The surface this nanobody covers on its target, RNA polymerase subunit sigma-70 from Ruminococcus (possibly a single domain of it), is mostly helical. It brings together the start of the chain, a middle stretch and the C-terminal tail, mixing nonpolar side chains with threonines and glutamates. All structures and binding effects here are predicted by computer, and none is measured in a laboratory.

Target sequence: MTETELTTRHWLNRAFYADKKAKALEMLVRQCRERAEGLSRCSEGNDKGRSDGAENGTENALMKLAEMERKADAQRVEAVNVLAEIQTIISGLHDDDLEAVLIHRYILFHTIEQTAEIMNYHPNTVKSKVKKAIQKLCTEMS

Starting nanobody: QVQLQESGGGLVQAGGSLRLSCAASGNISDIKFMGWYRQAPGKEREFVAAIFGSGNTAYADSVKGRFTISRDNAKNTVYLQMNSLKPEDTAVYYCASVYRGYWGQGTQVTVSS

Residues are numbered sequentially along each chain, without an antibody numbering scheme. Each round makes substitutions in the baseline, the best nanobody so far, and is compared with it.

What does S54H do in CDR2, where the binder's Ser54 hydrogen-bonds to the target's Glu140 through both backbone and side chain?

Result: The variant is predicted to bind worse, and the baseline stays. No reliable complex emerges, so the contacts cannot explain the loss. Histidine's rigid ring may be awkward to fit beside the glutamate.

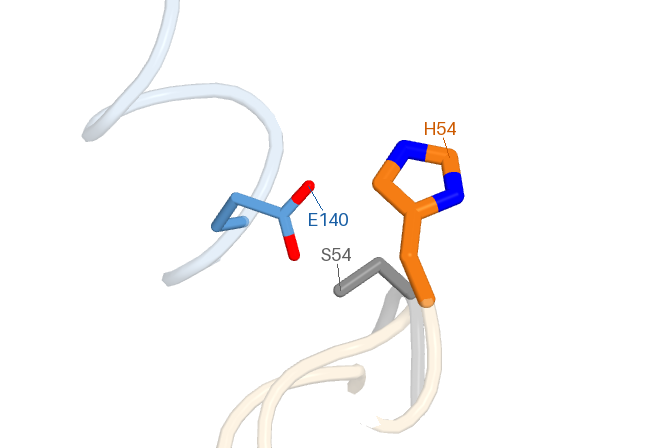
S54H near the target's Glu140, with the old side chain in gray, the new one in orange and target residues in blue. Only one of the repeated predictions is pictured each time, with dashes for its possible hydrogen bonds; the description keeps to bonds found in a majority of the models.

How does K32S+G53K+N56S fare? The binder's Lys32, in CDR1, pairs backbones with the target's Ser142. In CDR2, Gly53 grazes the target's Glu140, while Asn56 hydrogen-bonds to its Gly92 backbone and rests against His94.

Result: Predicted binding is about the same, so none is kept. Ser32 bonds to the target's Ser142 backbone, and Lys53 lies against Glu140 with a backbone hydrogen bond, but Ser56 only brushes His94. Gains and losses may cancel.

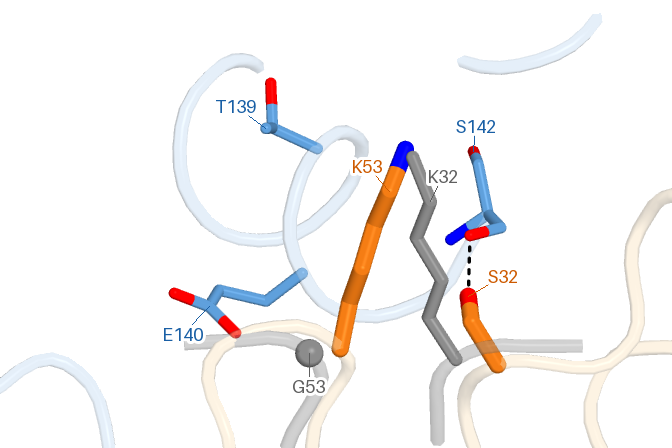
G53K and K32S beside the target's Thr139, Glu140 and Ser142.

What about F33Y+T57S+R100T? The binder's Phe33, in CDR1, rests on the target's Ile89 and Met141 and pairs backbones with Ser142. Thr57 in CDR2 and Arg100 in CDR3 lightly touch the target's His94 and Ser142, respectively.

Result: A large predicted loss leaves the baseline in place. The complex cannot be modelled with confidence, and no single substitution can be blamed.

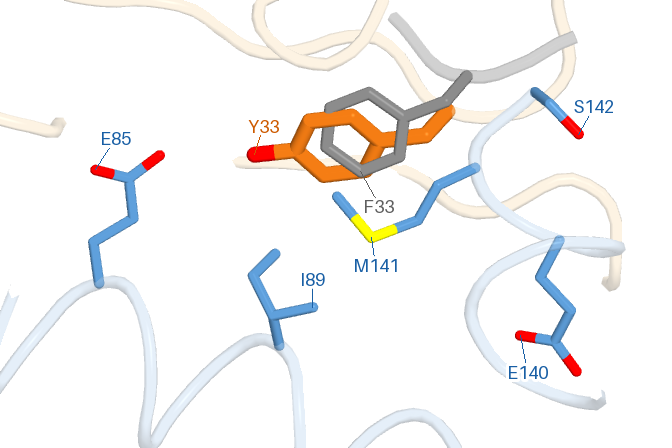
F33Y among the target's Glu85, Ile89, Glu140, Met141 and Ser142.

What happens with S54K, which puts a positive charge where the binder's serine hydrogen-bonds to the target's Glu140?

Result: Predicted binding hardly changes, and serine stays. Lys54 leans on the glutamate without the hydrogen bonds or a salt bridge. Since lysine is tolerated, neither size nor lost bonds alone seems to explain the histidine result. Flexibility may matter.

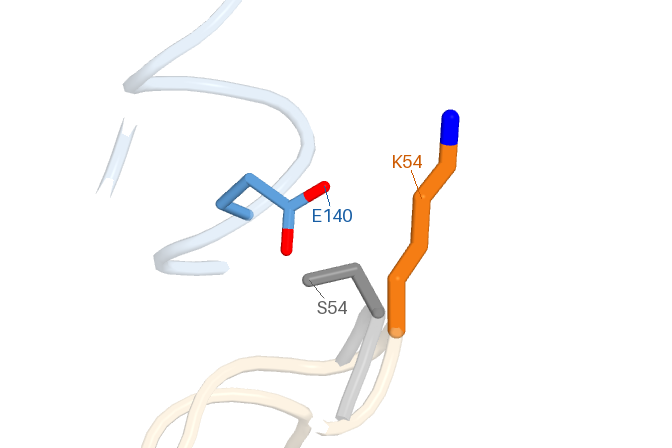
S54K next to the target's Glu140.

What follows from F52V+Y59S+V98P? The binder's Phe52, in CDR2, covers the target's Ile89, Gly92 and Glu140. Tyr59 in the same loop skims the target's Thr88, and Val98 in CDR3 skims Trp11 and Glu85.

Result: This combination is predicted to bind worse and is dropped. Without a dependable pose, the cause stays open. Two aromatic rings disappear, and proline restricts the CDR3 backbone, so several explanations are possible.

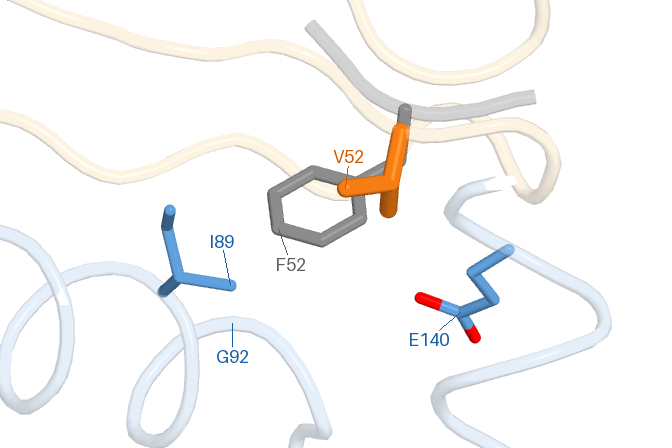
F52V facing the target's Ile89, Gly92 and Glu140.

How does A58V play out in CDR2, where the binder's alanine sits against the target's Thr88?

Result: It brings a predicted gain and becomes the baseline. Val58 meets the same threonine, while the binder's Ser54 loses its backbone bond to the target's Glu140. No new partner explains the gain, but valine's extra methyl groups probably fill the space over Thr88 more snugly.

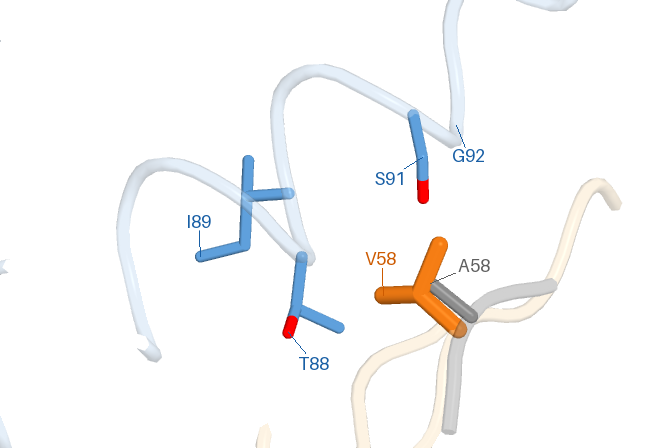
A58V with the target's Thr88, Ile89, Ser91 and Gly92.

What comes of D30S+F33A+Y99L? In CDR1, the binder's Asp30 grazes the target's Ser142, and Phe33 rests on Ile89 and Met141. In CDR3, Tyr99 spreads over the target's Thr7, Thr8, Trp11, Met141 and Ser142, hydrogen-bonding to Thr8 and the Thr4 backbone.

Result: The variant is predicted to bind better, and all three substitutions join the baseline. Ser30 has no lasting contact, Ala33 keeps the target's Met141, and Leu99 lies on Thr7, Trp11 and Met141. The backbones of the binder's Arg45, Gly53 and Val98 gain hydrogen bonds to the target's Asn81, Glu140 and Trp11, respectively, although Asn56 loses its bond to Gly92. Smaller side chains may let the binder settle closer, but the credit cannot be divided.

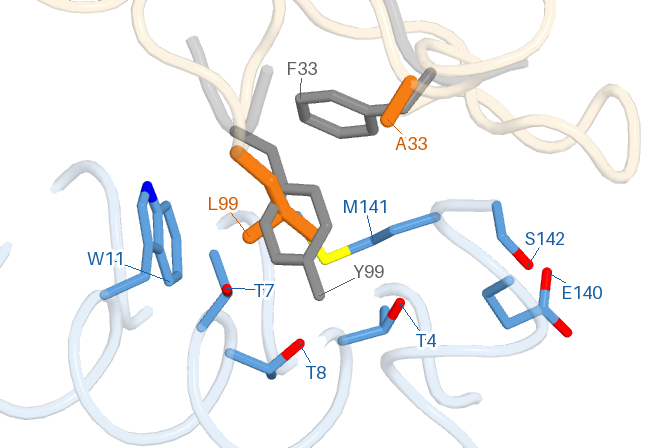
Y99L and F33A with target residues including Thr7, Trp11, Met141 and Ser142.

What is the effect of R100I, given that the binder's Arg100 now forms a salt bridge with the target's Glu3 and a hydrogen bond to Thr4?

Result: The outcome is a predicted loss, so arginine remains. Ile100 finds no stable partner. It probably gives up both polar interactions without reaching anything that could replace them.

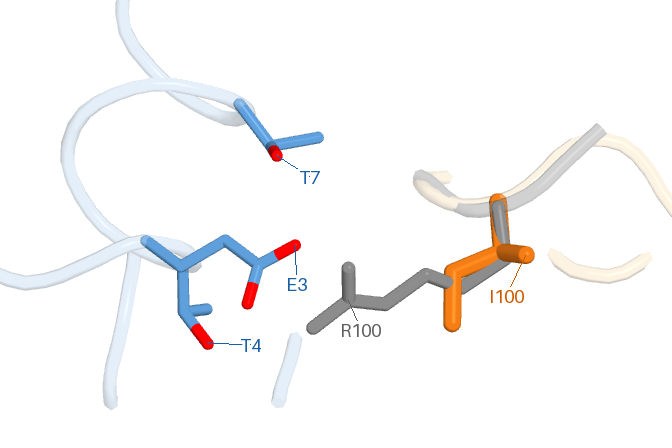
R100I near the target's Glu3, Thr4 and Thr7.

Where does F52L lead, replacing the binder's ring over the target's Ile89, Gly92 and Glu140?

Result: Binding is predicted to be better, and leucine enters the baseline. Leu52 keeps the target's Gly92 and Glu140 but leaves Ile89. The backbones of the binder's Gly53 and Ser54 each gain a bond to Glu140, and Lys32 pairs backbones with the target's Met141. A slimmer nonpolar side chain seems to let both loops approach the tail. The earlier valine came with other changes, so it says little about how small this residue can be.

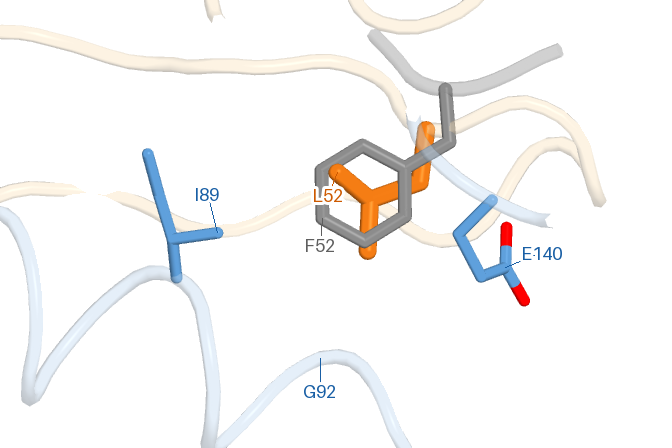
F52L against the target's Ile89, Gly92 and Glu140.

What does L99N do, placing a polar amide where the binder's leucine meets the target's Thr7, Trp11 and Met141?

Result: Predicted binding stays roughly level, and leucine is retained. Asn99 still touches Trp11 and Met141, though the binder's Ala33 and Arg100 lose hydrogen bonds to the target's Met141 and Thr4. The two side chains are similar in size, which may count for more here than polarity.

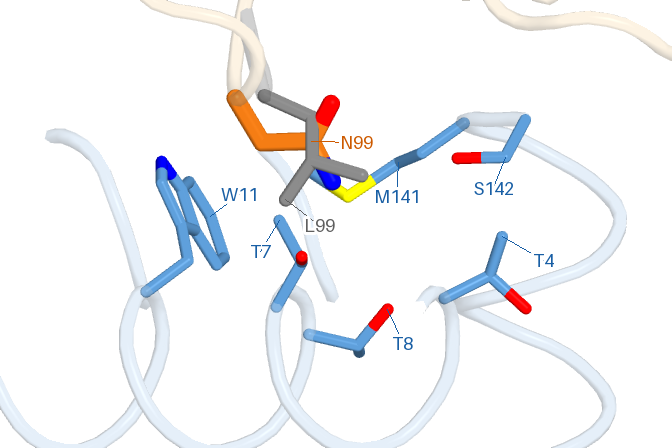
L99N with target residues including Thr7, Trp11 and Met141.

How does S30D+K32Y+V58S turn out? The binder's Ser30 brushes the target's Met141 and Ser142, and Lys32 pairs backbones with Met141 while resting on Ser142. Val58 now covers both Thr88 and Ile89 of the target.

Result: It is predicted to bind far worse and is set aside, with no trustworthy pose. Losing valine's nonpolar contact is a plausible contributor, given its earlier benefit, but either CDR1 substitution could also matter.

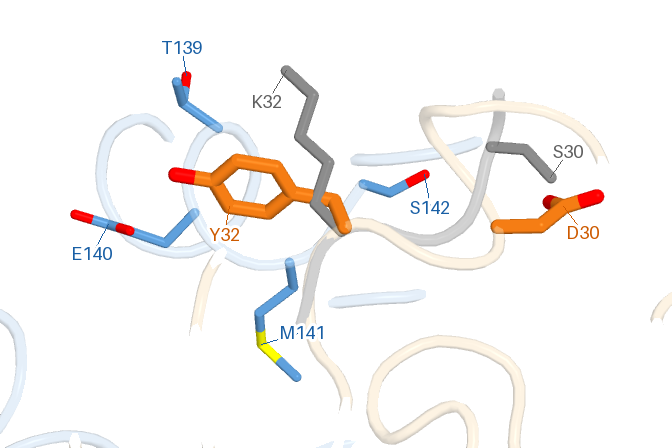
K32Y and S30D, laid onto the earlier design's pose, by the target's Thr139, Glu140, Met141 and Ser142.

What about N56Y? In this baseline, the binder's Asn56 hydrogen-bonds to the target's Gly92 backbone and to His94, which it also rests against.

Result: Tyrosine gives a predicted loss and is not adopted. It touches both target residues and still bonds to His94, but the Gly92 bond disappears. That bond was also absent in an earlier neutral variant with Ser56, so the ring's bulk may be part of the cost.

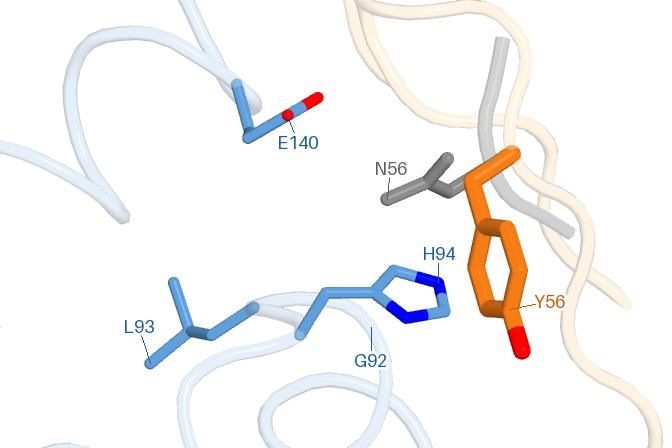
N56Y beside the target's Gly92, Leu93, His94 and Glu140.

What happens with L52D+N56R+R100S? The binder's Leu52 lies on the target's Gly92 and Glu140, Asn56 bonds to Gly92 and His94, and Arg100 engages Glu3 and Thr4.

Result: The predicted loss is large, and the baseline holds. No convincing complex is available to inspect. Aspartate could repel the target's Glu140, arginine could crowd the His94 loop, and serine cannot form the Glu3 salt bridge, but these effects are not separated.

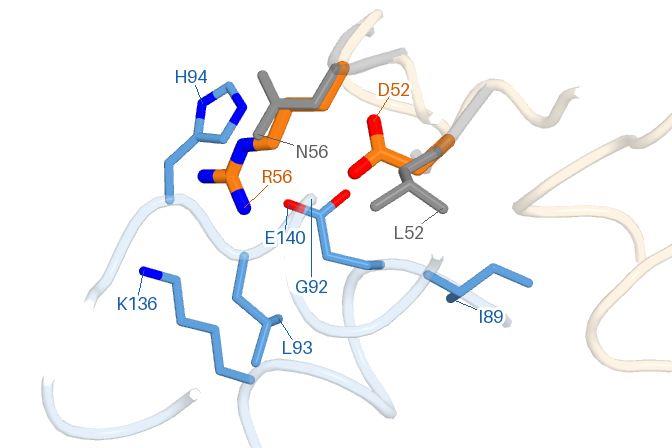
N56R and L52D, laid onto the earlier design's pose, with target residues including Gly92, His94 and Glu140.

How does R100W compare, with a broad ring replacing the binder's links to the target's Glu3 and Thr4?

Result: There is little predicted difference, so arginine stays. Trp100 lies across the target's Thr4, Thr7 and Ser142, and the binder's Lys32 gains a bond to the Ser142 backbone. Unlike isoleucine, tryptophan reaches the target, and its packing apparently makes up for the salt bridge.

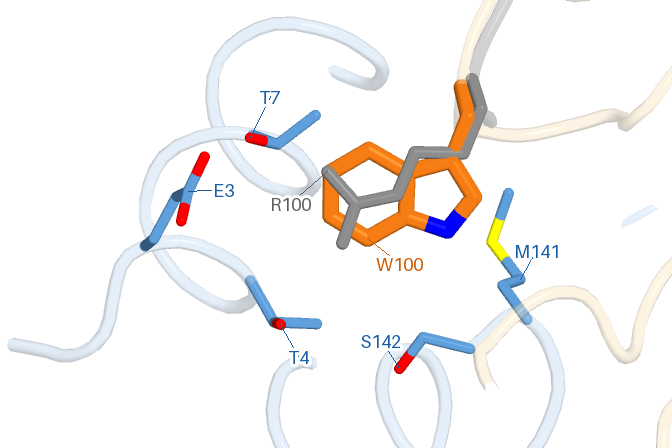
R100W among the target's Glu3, Thr4, Thr7, Met141 and Ser142.

What does A33L+V98I+L99Y bring? All three binder residues touch the target's Met141, with Ala33 also bonding to its backbone. Val98 meets the target's Ile89 and Trp11, hydrogen-bonding to the latter through its own backbone, and Leu99 meets Thr7 and Trp11.

Result: The variant is predicted to bind worse and is not kept. Leu33 adds the target's Ile89, and Tyr99 reaches Thr4, Thr8 and Ser142 but leaves Trp11. Ile98 loses Met141 and the Trp11 bond. Elsewhere, the binder's Lys32 gains a bond to the target's Ser142, while Arg45 and Arg100 lose theirs to Asn81 and Thr4. Together, the larger side chains may hinder a close fit.

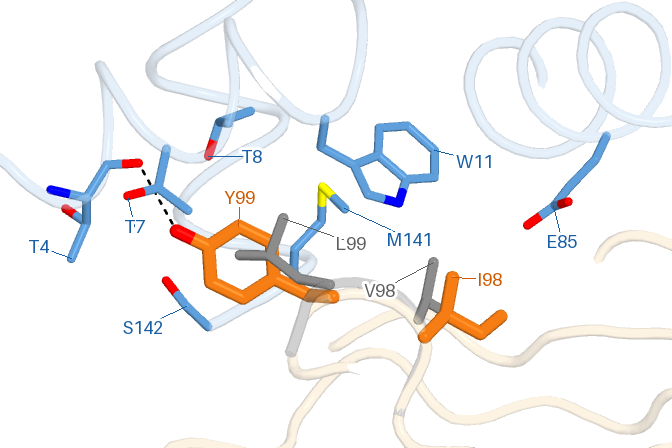
L99Y and V98I with target residues including Thr4, Thr8, Trp11 and Met141.

What does A33Y do alone, where the binder's alanine touches the target's Met141 and bonds to its backbone?

Result: Predicted binding is essentially unchanged, and alanine remains. Tyr33 rests on the target's Ile89 and Met141, and the backbone bonds of the binder's residues 32 and 33 shift to Ser142. In the framework, Glu44 gains contact with the target's Glu78, while Arg45 loses its Asn81 bond. The tail seems to accept either arrangement, so a small residue is not essential here.

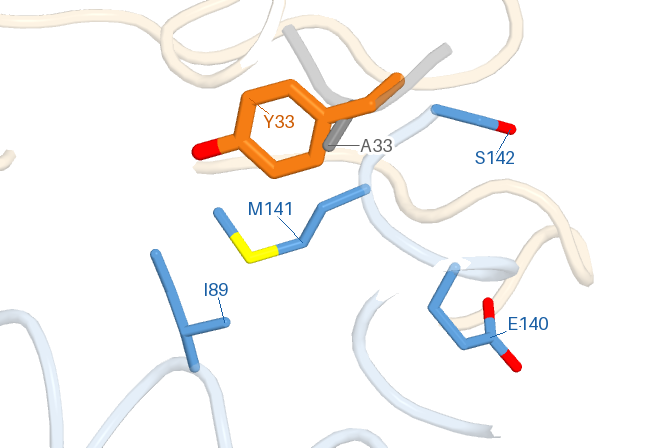
A33Y near the target's Ile89, Glu140, Met141 and Ser142.

The best design carries D30S+F33A+F52L+A58V+Y99L. It is predicted to bind far better than the starting nanobody, with a confidently modelled interface.

Final sequence: QVQLQESGGGLVQAGGSLRLSCAASGNISSIKAMGWYRQAPGKEREFVAAILGSGNTVYADSVKGRFTISRDNAKNTVYLQMNSLKPEDTAVYYCASVLRGYWGQGTQVTVSS

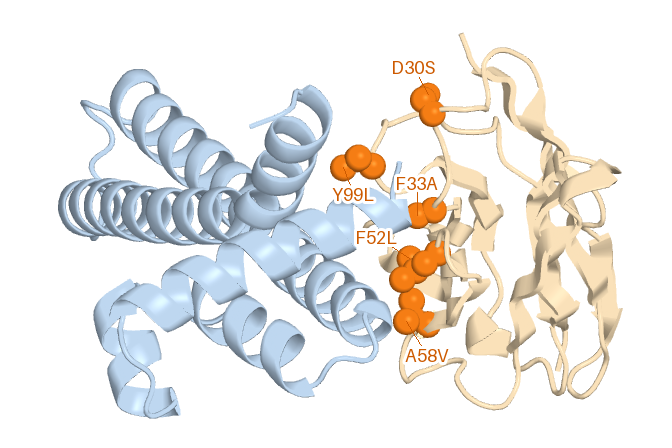
The whole final complex, with the target in pale blue, the binder in pale orange and side chains that differ from the start as orange spheres.

The predictions favor a binder that holds the target's tail largely through its backbone, with binder residues 32 and 33 bonding to Met141, and 53 and 54 to Glu140. Medium-sized nonpolar side chains suit the neighboring surface: Leu52 over the target's Gly92, Val58 over Thr88 and Ile89, and Val98 and Leu99 around Trp11 and Met141. Asparagine is tolerated at 99, as is tyrosine at 33. Position 56 suits a compact polar residue beside the target's His94, and position 100 needs reach, from either arginine or tryptophan. The framework's Tyr37, Arg45 and Phe47 contact the target's Asn81 to Ile89 stretch, though they are never varied.

The predictions argue against histidine at 54, tyrosine at 56, isoleucine at 100 and enlarging 33, 98 and 99 together. Polar replacements at 52 and 58 also look risky, although they appear only in combination with other substitutions.